# Mutating a nanobody against PTS system fructose-like EIIB component 1

The target was PTS system fructose-like EIIB component 1: MNKNIVAICENEASAKSLQQAALELGFNVKYEVQAKSAIKNELSEKDINEAAIVLFVISYDVEDIEKIERFIDREYYEVEPQYVINDAKAVLKEISSELN

The starting nanobody, numbered sequentially rather than by an antibody scheme, was: DVQLVESGGGLVQPGGSLRLSCAASGFTFSDYDMGWFRQAPGKEREFIGAISGSFGIKYYAISERGRFTISRDNSKNTLYLQMNSLRPEDTAVYYCAAMAVGVSGWSIEENYEYWGQGTLVTVSS

Computed backbone of the complex, before any changes:
């Protein structure tokens, strides 16, 4: 089973919570942070192509994600940062239960 | 007792926007994941997207490219579908549906226990 996750996170707090939960659950997460227009730790095309899960941890519209065209052919999940900050493990468990 | 009632459908020109609502009653709304489906004339019903009852996790069918936004308001027991940049191909009857949290397969029509009667959206110039 492919356990690779790529994420776009609105802030560092949600990104770190997600990374820790993924480690505990046996997933490999690579993330970038988009606070407003700045991108930190930008995901590569290889990272995106290898991922089973695309996750947007944002409170703003997906259309406002910088370089959103990288995901034009990808299914994705969307969740607000506060839920990930509060219980990233529960969020990941729910998303992973939807994989075939 | 359980009732899902869609509203907000109608005639809209290409490029326009429409907001659908689904009012739920007869069950604890937050215990259910909610989904939107549509059925165009002569076609099979297709999945649009879903939003979980637990954490508000949203999942969308790939074909929409961010034109549609699902949301829910648990205080009003209401599910919403915001549709933008509408095209004639979006003409369909739109259905809301509910499945119990904890059941996997948000895109699988057969997992949904409760269904609305649908609201017609016509996109025509």
């Amino acid at each position: 089973m492919n356990k690779n996750i790529v994420a776009i996170c609105e802030n560092e707090a949600s990104a770190k919570s997600l990374q820790q939960a993924a480690l505990e659950l046996g997933f490999n997460v690579k993330y970038e942070v988009q606070a407003k227009s700045a991108i930190k730790n930008e995901l590569s095309e290889k990272d995106i192509n290898e991922a089973a899960i695309v996750l947007f941890v944002i409170s703003y519209d997906v259309e406002d994600i910088e370089k959103i065209e990288r995901f034009i052919d990808r299914e994705y999940y969307e969740v607000e940062p506060q839920y990930v900050i509060n219980d990233a493990k529960a969020v990941l468990k729910e998303i992973s239960s939807e994989l075939n | 007792d359980v009732q899902l009632v869609e509203s907000g459908g109608g005639l809209v020109q290409p490029g326009g926007s429409l907001r659908l609502s689904c009012a739920a009653s007869g069950f604890t709304f937050s215990d259910y994941d909610m989904g939107w489906f549509r059925q165009a004339p002569g076609k099979e019903r297709e999945f649009i997207g879903a939003i979980s009852g637990s954490f508000g996790i949203k999942y969308y069918a790939i074909s929409e490219r961010g034109r549609f936004t699902i949301s829910r308001d648990n205080s009003k027991n209401t599910l919403y579908l915001q549709m933008n940049s509408l095209r004639p191909e979006d003409t369909a009857v739109y259905y809301c549906a509910a499945m119990a949290v904890g059941v996997s397969g948000w895109s699988i029509e057969e997992n949904y226990e409760y269904w609305g009667q649908g609201t017609l959206v016509t996109v025509s110039s």

Every structure and outcome here reflects a computational prediction, not a laboratory measurement.

Round 1. Per the model, I57N probably impaired recognition of the target, and the starting design remained the parent. In the binder's CDR2, I57 had rested against target Y77, V79, V91, E94 and I95. Asparagine still touched V79 and I95, and hydrogen-bonded to E94 and the V91 backbone. New contacts appeared elsewhere, but binder S54 lost its bond to target E94, and binder F55 left target Y83 and V91. Polar bonds were apparently poor compensation for removing a hydrophobic side chain from a largely nonpolar patch.

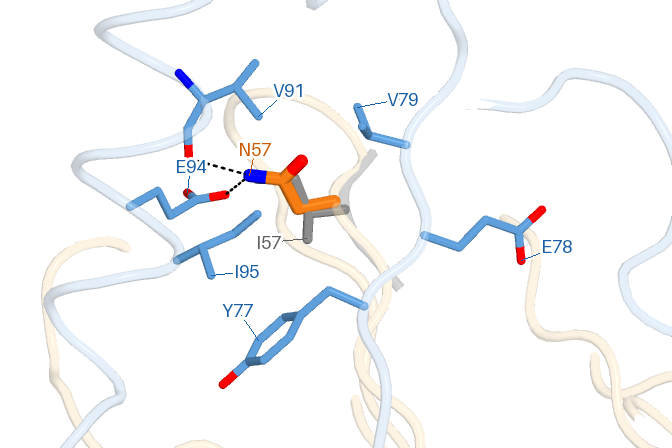
I57N is shown near target Y77, V79, V91, E94 and I95, with the old side chain gray, the new one orange and target residues blue. Here and below, any dashes link polar atoms that lie close in one sampled model; the text follows the consensus of the predictions, so the two can differ.

Round 2. S54R with Y59F gave a predicted binder about equivalent to the parent, and neither mutation was kept. Binder S54 had hydrogen-bonded to target E94, whereas arginine only grazed E94 and Y83. At binder position 59, phenylalanine lost the hydrogen bond to target E75 but still lay against E75 and Y77. Unless the mutations offset each other, neither hydrogen bond mattered much.

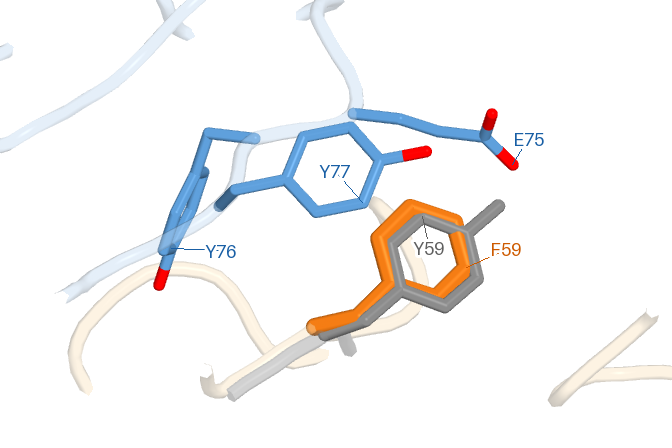
Y59F is shown beside target E75, Y76 and Y77.

Round 3. With S54N and S104I, binding was expected to increase, and this variant became the parent. In CDR3, serine had touched target E98, and the larger isoleucine reached S97 as well. Binder N54 merely brushed target E94, giving up serine's hydrogen bond. Elsewhere, binder framework residue N84 gained a hydrogen bond to target E63, and binder I57 lost touch with target Y77. The extra packing may have helped, but the two mutations' contributions could not be separated.

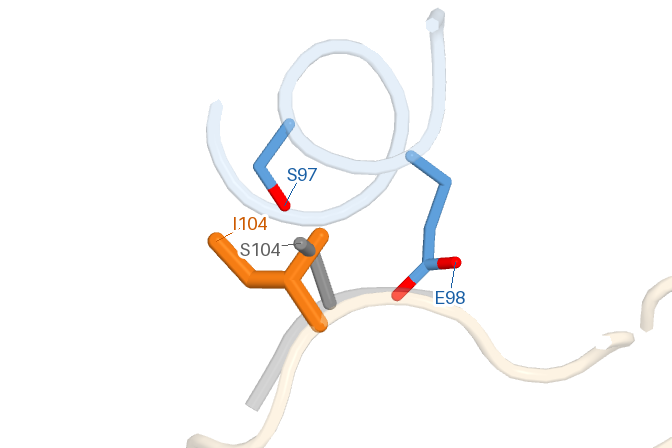
S104I is shown beside target S97 and E98.

Round 4. For N54Y with I57K, predicted affinity fell far below the parent's, and the pair was dropped. Binder N54 had been marginal to the interface, while I57 had sat against target V79, V91, E94 and I95. The variant could not be placed reliably on the target, so its contacts were unknown. A charge in that mostly hydrophobic patch was a plausible cause, consistent with round 1, although the tyrosine could have contributed.

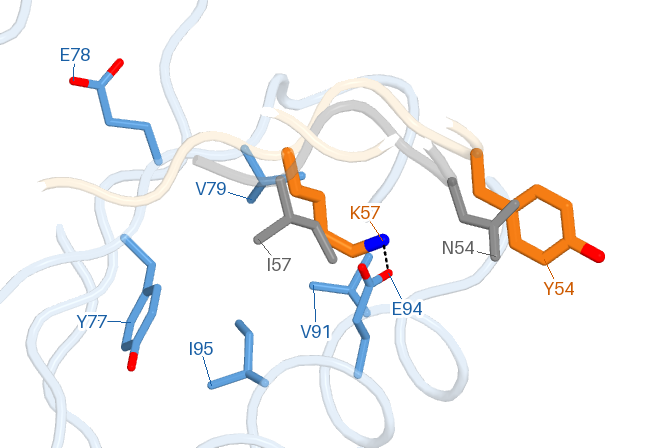
I57K and N54Y are shown with target Y77, E78, V79, V91, E94 and I95.

Round 5. Relative to the parent, I104V with G105R seemed in the model to disfavor complex formation, and both were discarded. Valine kept isoleucine's contact with target S97 but not E98. Arginine preserved glycine's backbone hydrogen bond to target E98, and also leaned on target N100 and bonded to its backbone. Binder W106 gained a bond to E98, but binder D33 now sat near that same negative side chain, and binder F55 lost target V91. Repulsion and lost packing may have outweighed the added bonds.

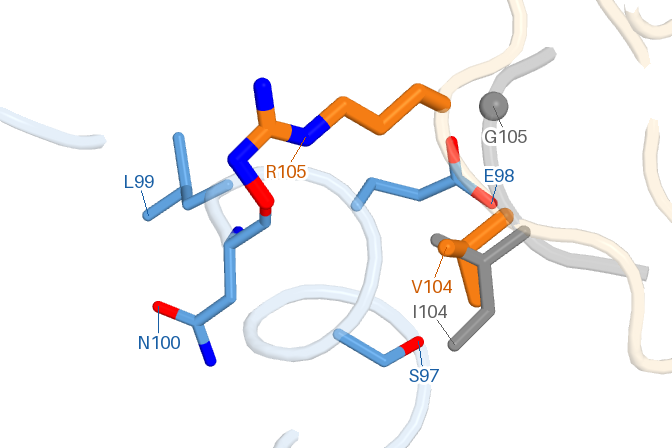
G105R and I104V are shown with target S97, E98, L99 and N100.

Round 6. Given I104Y and W106K, the nanobody was predicted to bind far worse, so the parent stood. In CDR3, W106 had lain against target Y77, E94 and E98. Lysine kept the backbone bond to E98 and replaced that packing with salt bridges to E94 and E98. Binder Y104 stayed on target S97 and exchanged E98 for N100, to which it hydrogen-bonded. Complementary charge seemed a poor substitute for a broad ring, though either mutation could have been costly.

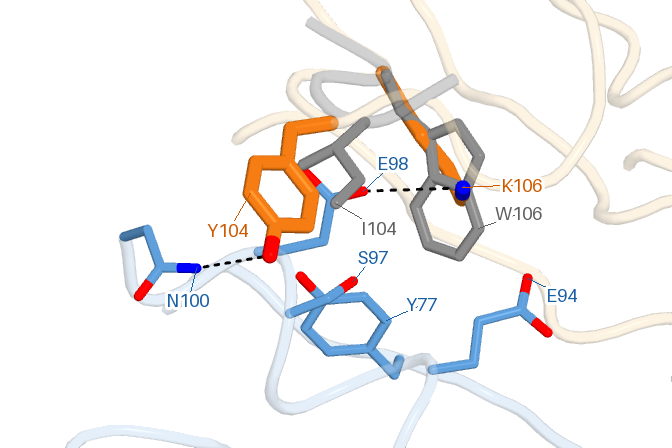
W106K and I104Y are shown with target Y77, E94, S97, E98 and N100.

Round 7. According to the model, K58P probably impaired recognition severely, and it was rejected. Binder K58, in CDR2, had rested on target E78, with a hydrogen bond joining their backbones. The proline variant yielded no trustworthy arrangement of the complex. Proline lacks an amide hydrogen and restricts the backbone, so it may have disrupted this pairing with the target's strand.

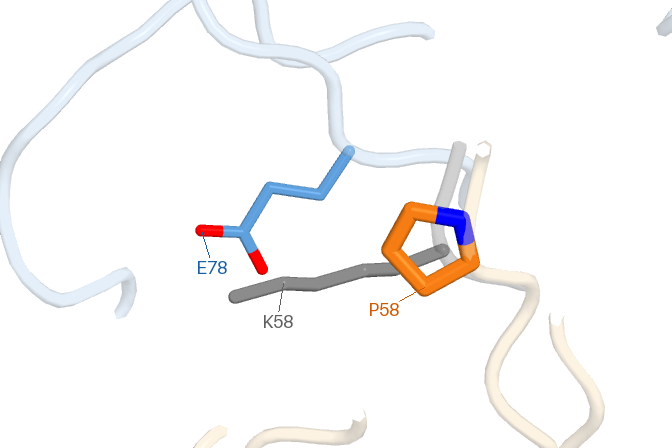
K58P is shown beside target E78.

Round 8. K58L with I104S made the nanobody a far poorer predicted binder than the parent, and neither was carried forward. Leucine retained both the backbone bond and the packing with target E78, while serine, restored at binder position 104, only skimmed target S97 and E98. That loosening may have contributed, but the contacts did not readily explain so large a drop or show how much belonged to leucine.

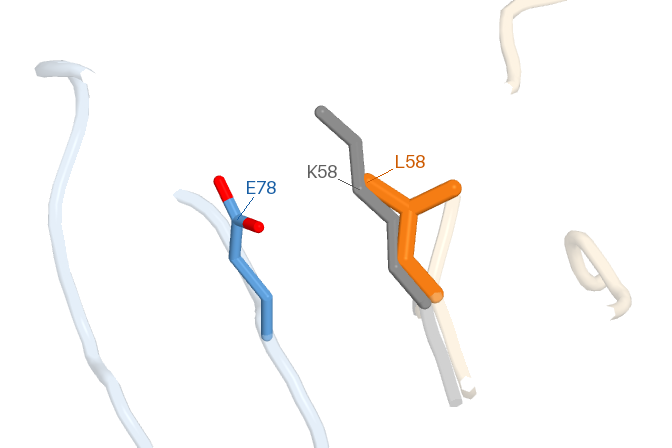
K58L is shown next to target E78.

Round 9. With W106V, binding was expected to decrease, and the parent kept its tryptophan. Valine held on to target E98 through packing and the backbone bond, but no longer reached Y77 or E94. Binder I57 regained contact with target Y77, evidently without making up the difference. This single mutation supported what round 6 had suggested, that the site favored a large ring able to span the target's strand and helix.

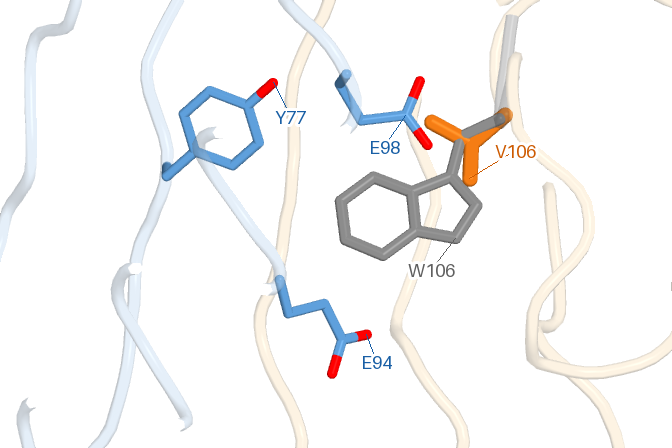
W106V is shown with target Y77, E94 and E98.

Round 10. For K58N, predicted affinity stayed about level with the parent's, and the mutation was not adopted. Asparagine maintained the backbone bond to target E78 but lost lysine's packing there. Binder F55 also shifted from target Y83 and V91 toward E94. Neither the positive charge nor the packing of lysine therefore appeared essential, at least with another polar residue in its place.

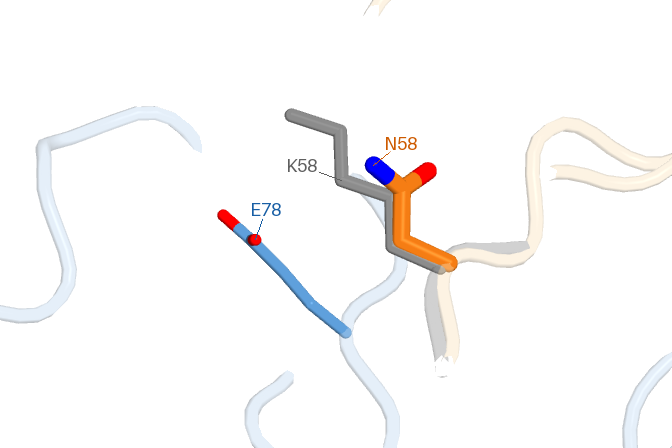
K58N is shown beside target E78.

Round 11. Relative to the parent, G56V seemed in the model to favor complex formation, and it was carried forward. This CDR2 glycine had scarcely touched target E78, whereas valine settled against Y83 on a target helix. With no other contact changes, the likeliest explanation was that a small hydrophobic side chain now covered aromatic surface that glycine could not reach.

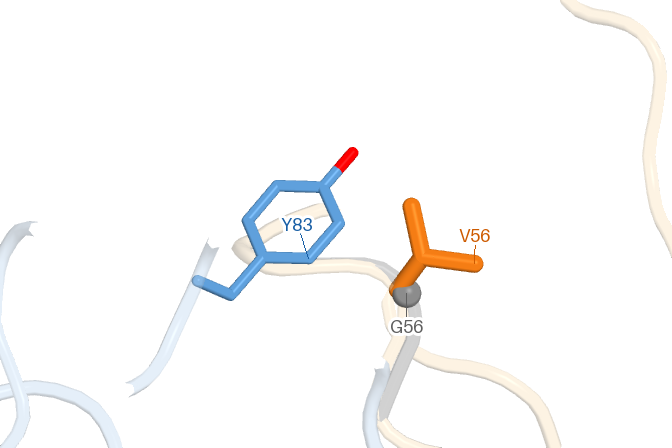
G56V is shown beside target Y83.

Round 12. Given F55G, the nanobody was predicted to bind better, and this variant became the parent. The CDR2 phenylalanine had contacted target Y83, A90 and V91. Glycine made no lasting contact, and binder W106 also lost its packing against target E94, so the contacts did not explain the gain. One possibility was that glycine let the loop relax around the newly added V56.

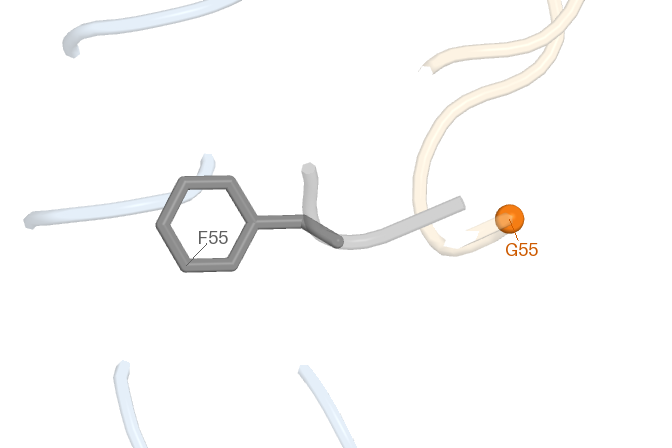
F55G is shown with the old binder laid onto the new pose, and no target residue is near enough to be drawn.

Round 13. Per the model, I104L probably left recognition intact, and the parent was unchanged. Isoleucine had touched target S97 and E98 at the end of a helix, while leucine touched only S97. Packing against E98 from this binder position thus seemed dispensable, as did isoleucine's particular branching.

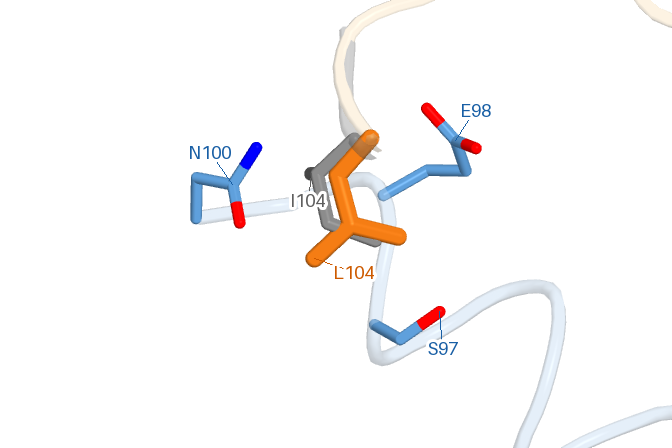
I104L is shown with target S97, E98 and N100.

Round 14. Y59W with V103I made a poorer predicted binder than the parent, and the pair was set aside. Like tyrosine, tryptophan hydrogen-bonded to target E75 and lay against Y77, but it lost the packing with E75. Binder V103 in CDR3 had hardly reached target E98, and isoleucine found no stable contact. A poor fit of the bulkier ring was a reasonable inference, though Y59W was not tested alone.

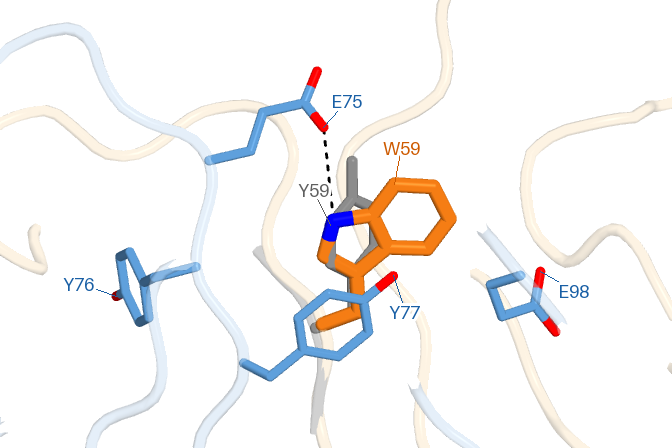
Y59W is shown with target E75, Y76, Y77 and E98.

Round 15. With K58F, binding was expected to decrease sharply, so lysine stayed. Phenylalanine preserved the backbone bond and packing with target E78. Nearby, binder Y59 gained contact with target Y76, while binder I57 lost V79 on the same strand. These modest shifts hardly accounted for the size of the loss. Taken with the leucine and asparagine variants, the result suggested that a polar side chain better suited the position beside acidic E78.

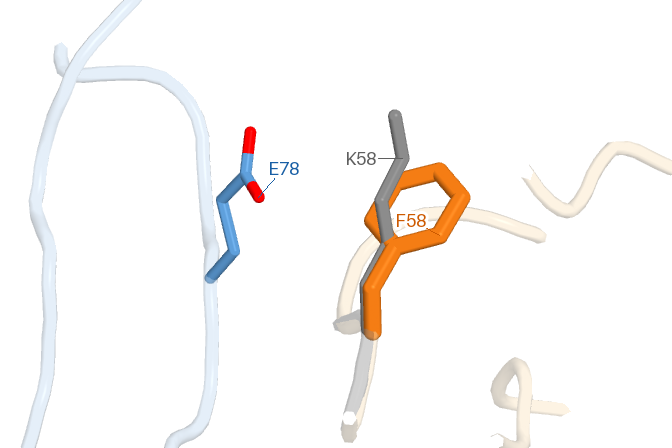
K58F is shown next to target E78.

Round 16. For I104K, the parent's predicted affinity was roughly retained, and the mutation was not kept. Like leucine, lysine touched target S97 and gave up isoleucine's contact with E98, forming no salt bridge to it. This binder position apparently tolerated either a charged or a nonpolar residue, perhaps because both offered an aliphatic stretch to lay against S97.

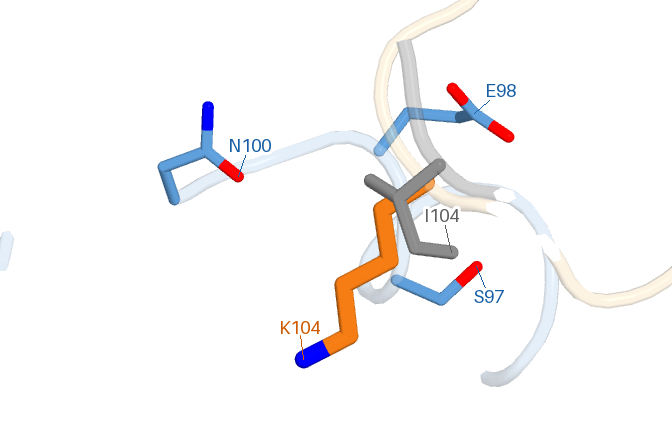
I104K is shown with target S97, E98 and N100.

Round 17. Relative to the parent, Y59R seemed in the model to disfavor complex formation, and it was discarded. Arginine stayed against target Y77 and replaced tyrosine's hydrogen bond and packing at E75 with salt bridges to E75 and E98. Meanwhile, binder I57 lost target V79, and binder W106 lost target Y77. The charge pairs may have come at the expense of neighboring packing, much as salt bridges had failed to rescue the variant in round 6.

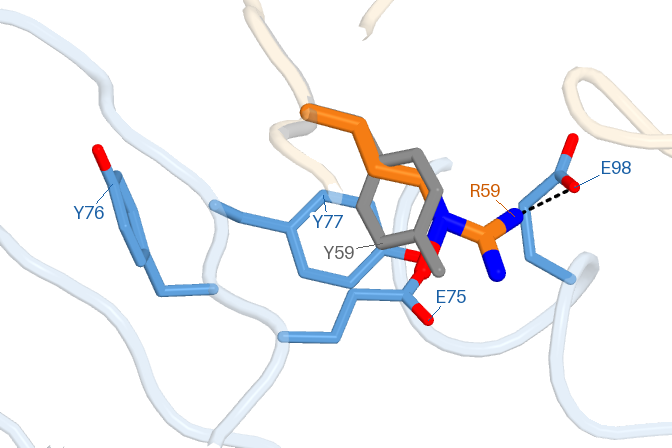
Y59R is shown with target E75, Y76, Y77 and E98.

The best design overall came from round 12, carried S54N, F55G, G56V and S104I, and was predicted to bind far better than the start. Its sequence was: DVQLVESGGGLVQPGGSLRLSCAASGFTFSDYDMGWFRQAPGKEREFIGAISGNGVIKYYAISERGRFTISRDNSKNTLYLQMNSLRPEDTAVYYCAAMAVGVIGWSIEENYEYWGQGTLVTVSS

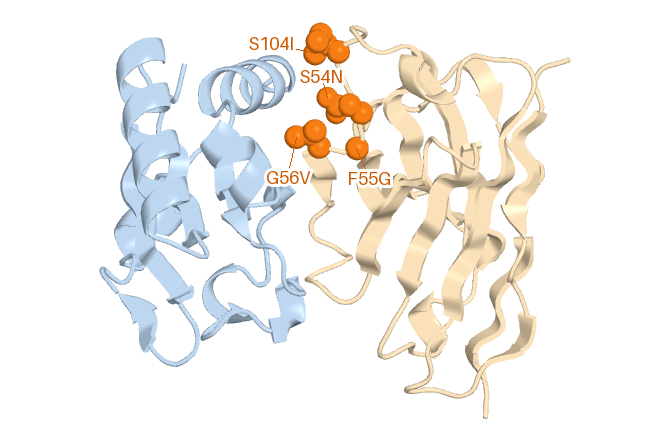
The whole final complex is shown with the target pale blue, the binder pale orange and the side chains that differ from the start as orange spheres.

In this confidently modelled complex, CDR2 ran along the target strand from Y76 to V79, and CDR3 gathered around target E98, with backbone hydrogen bonds from binder G105 and W106. The framework also took part. Binder Y60 and G66 bonded to target Y76, binder I62 and R65 covered the target loop from I72 to E75, and binder N84 bonded to target E63. None of those framework positions was mutated, nor was binder D33, which remained near the like charge of target E94.

For this target, the predictions favored an interface carried by binder positions 56 to 59 and 106. That meant a small hydrophobic residue at 56 against target Y83, isoleucine at 57 in the patch formed by target V79, V91 and I95, and tryptophan at 106 across target Y77 and E98. Position 58 did best with lysine or asparagine, polar residues that preserved the backbone pairing with target E78. Position 59 suited tyrosine, and probably phenylalanine. Glycine was preferred to phenylalanine at 55 once V56 was present, and 104 accepted isoleucine, leucine or lysine. The predictions argued against polar or charged residues at 57, proline or bulky hydrophobic residues at 58, a small side chain at 106, and trading the rings at 59 or 106 for salt bridges, however inviting the target's glutamates looked.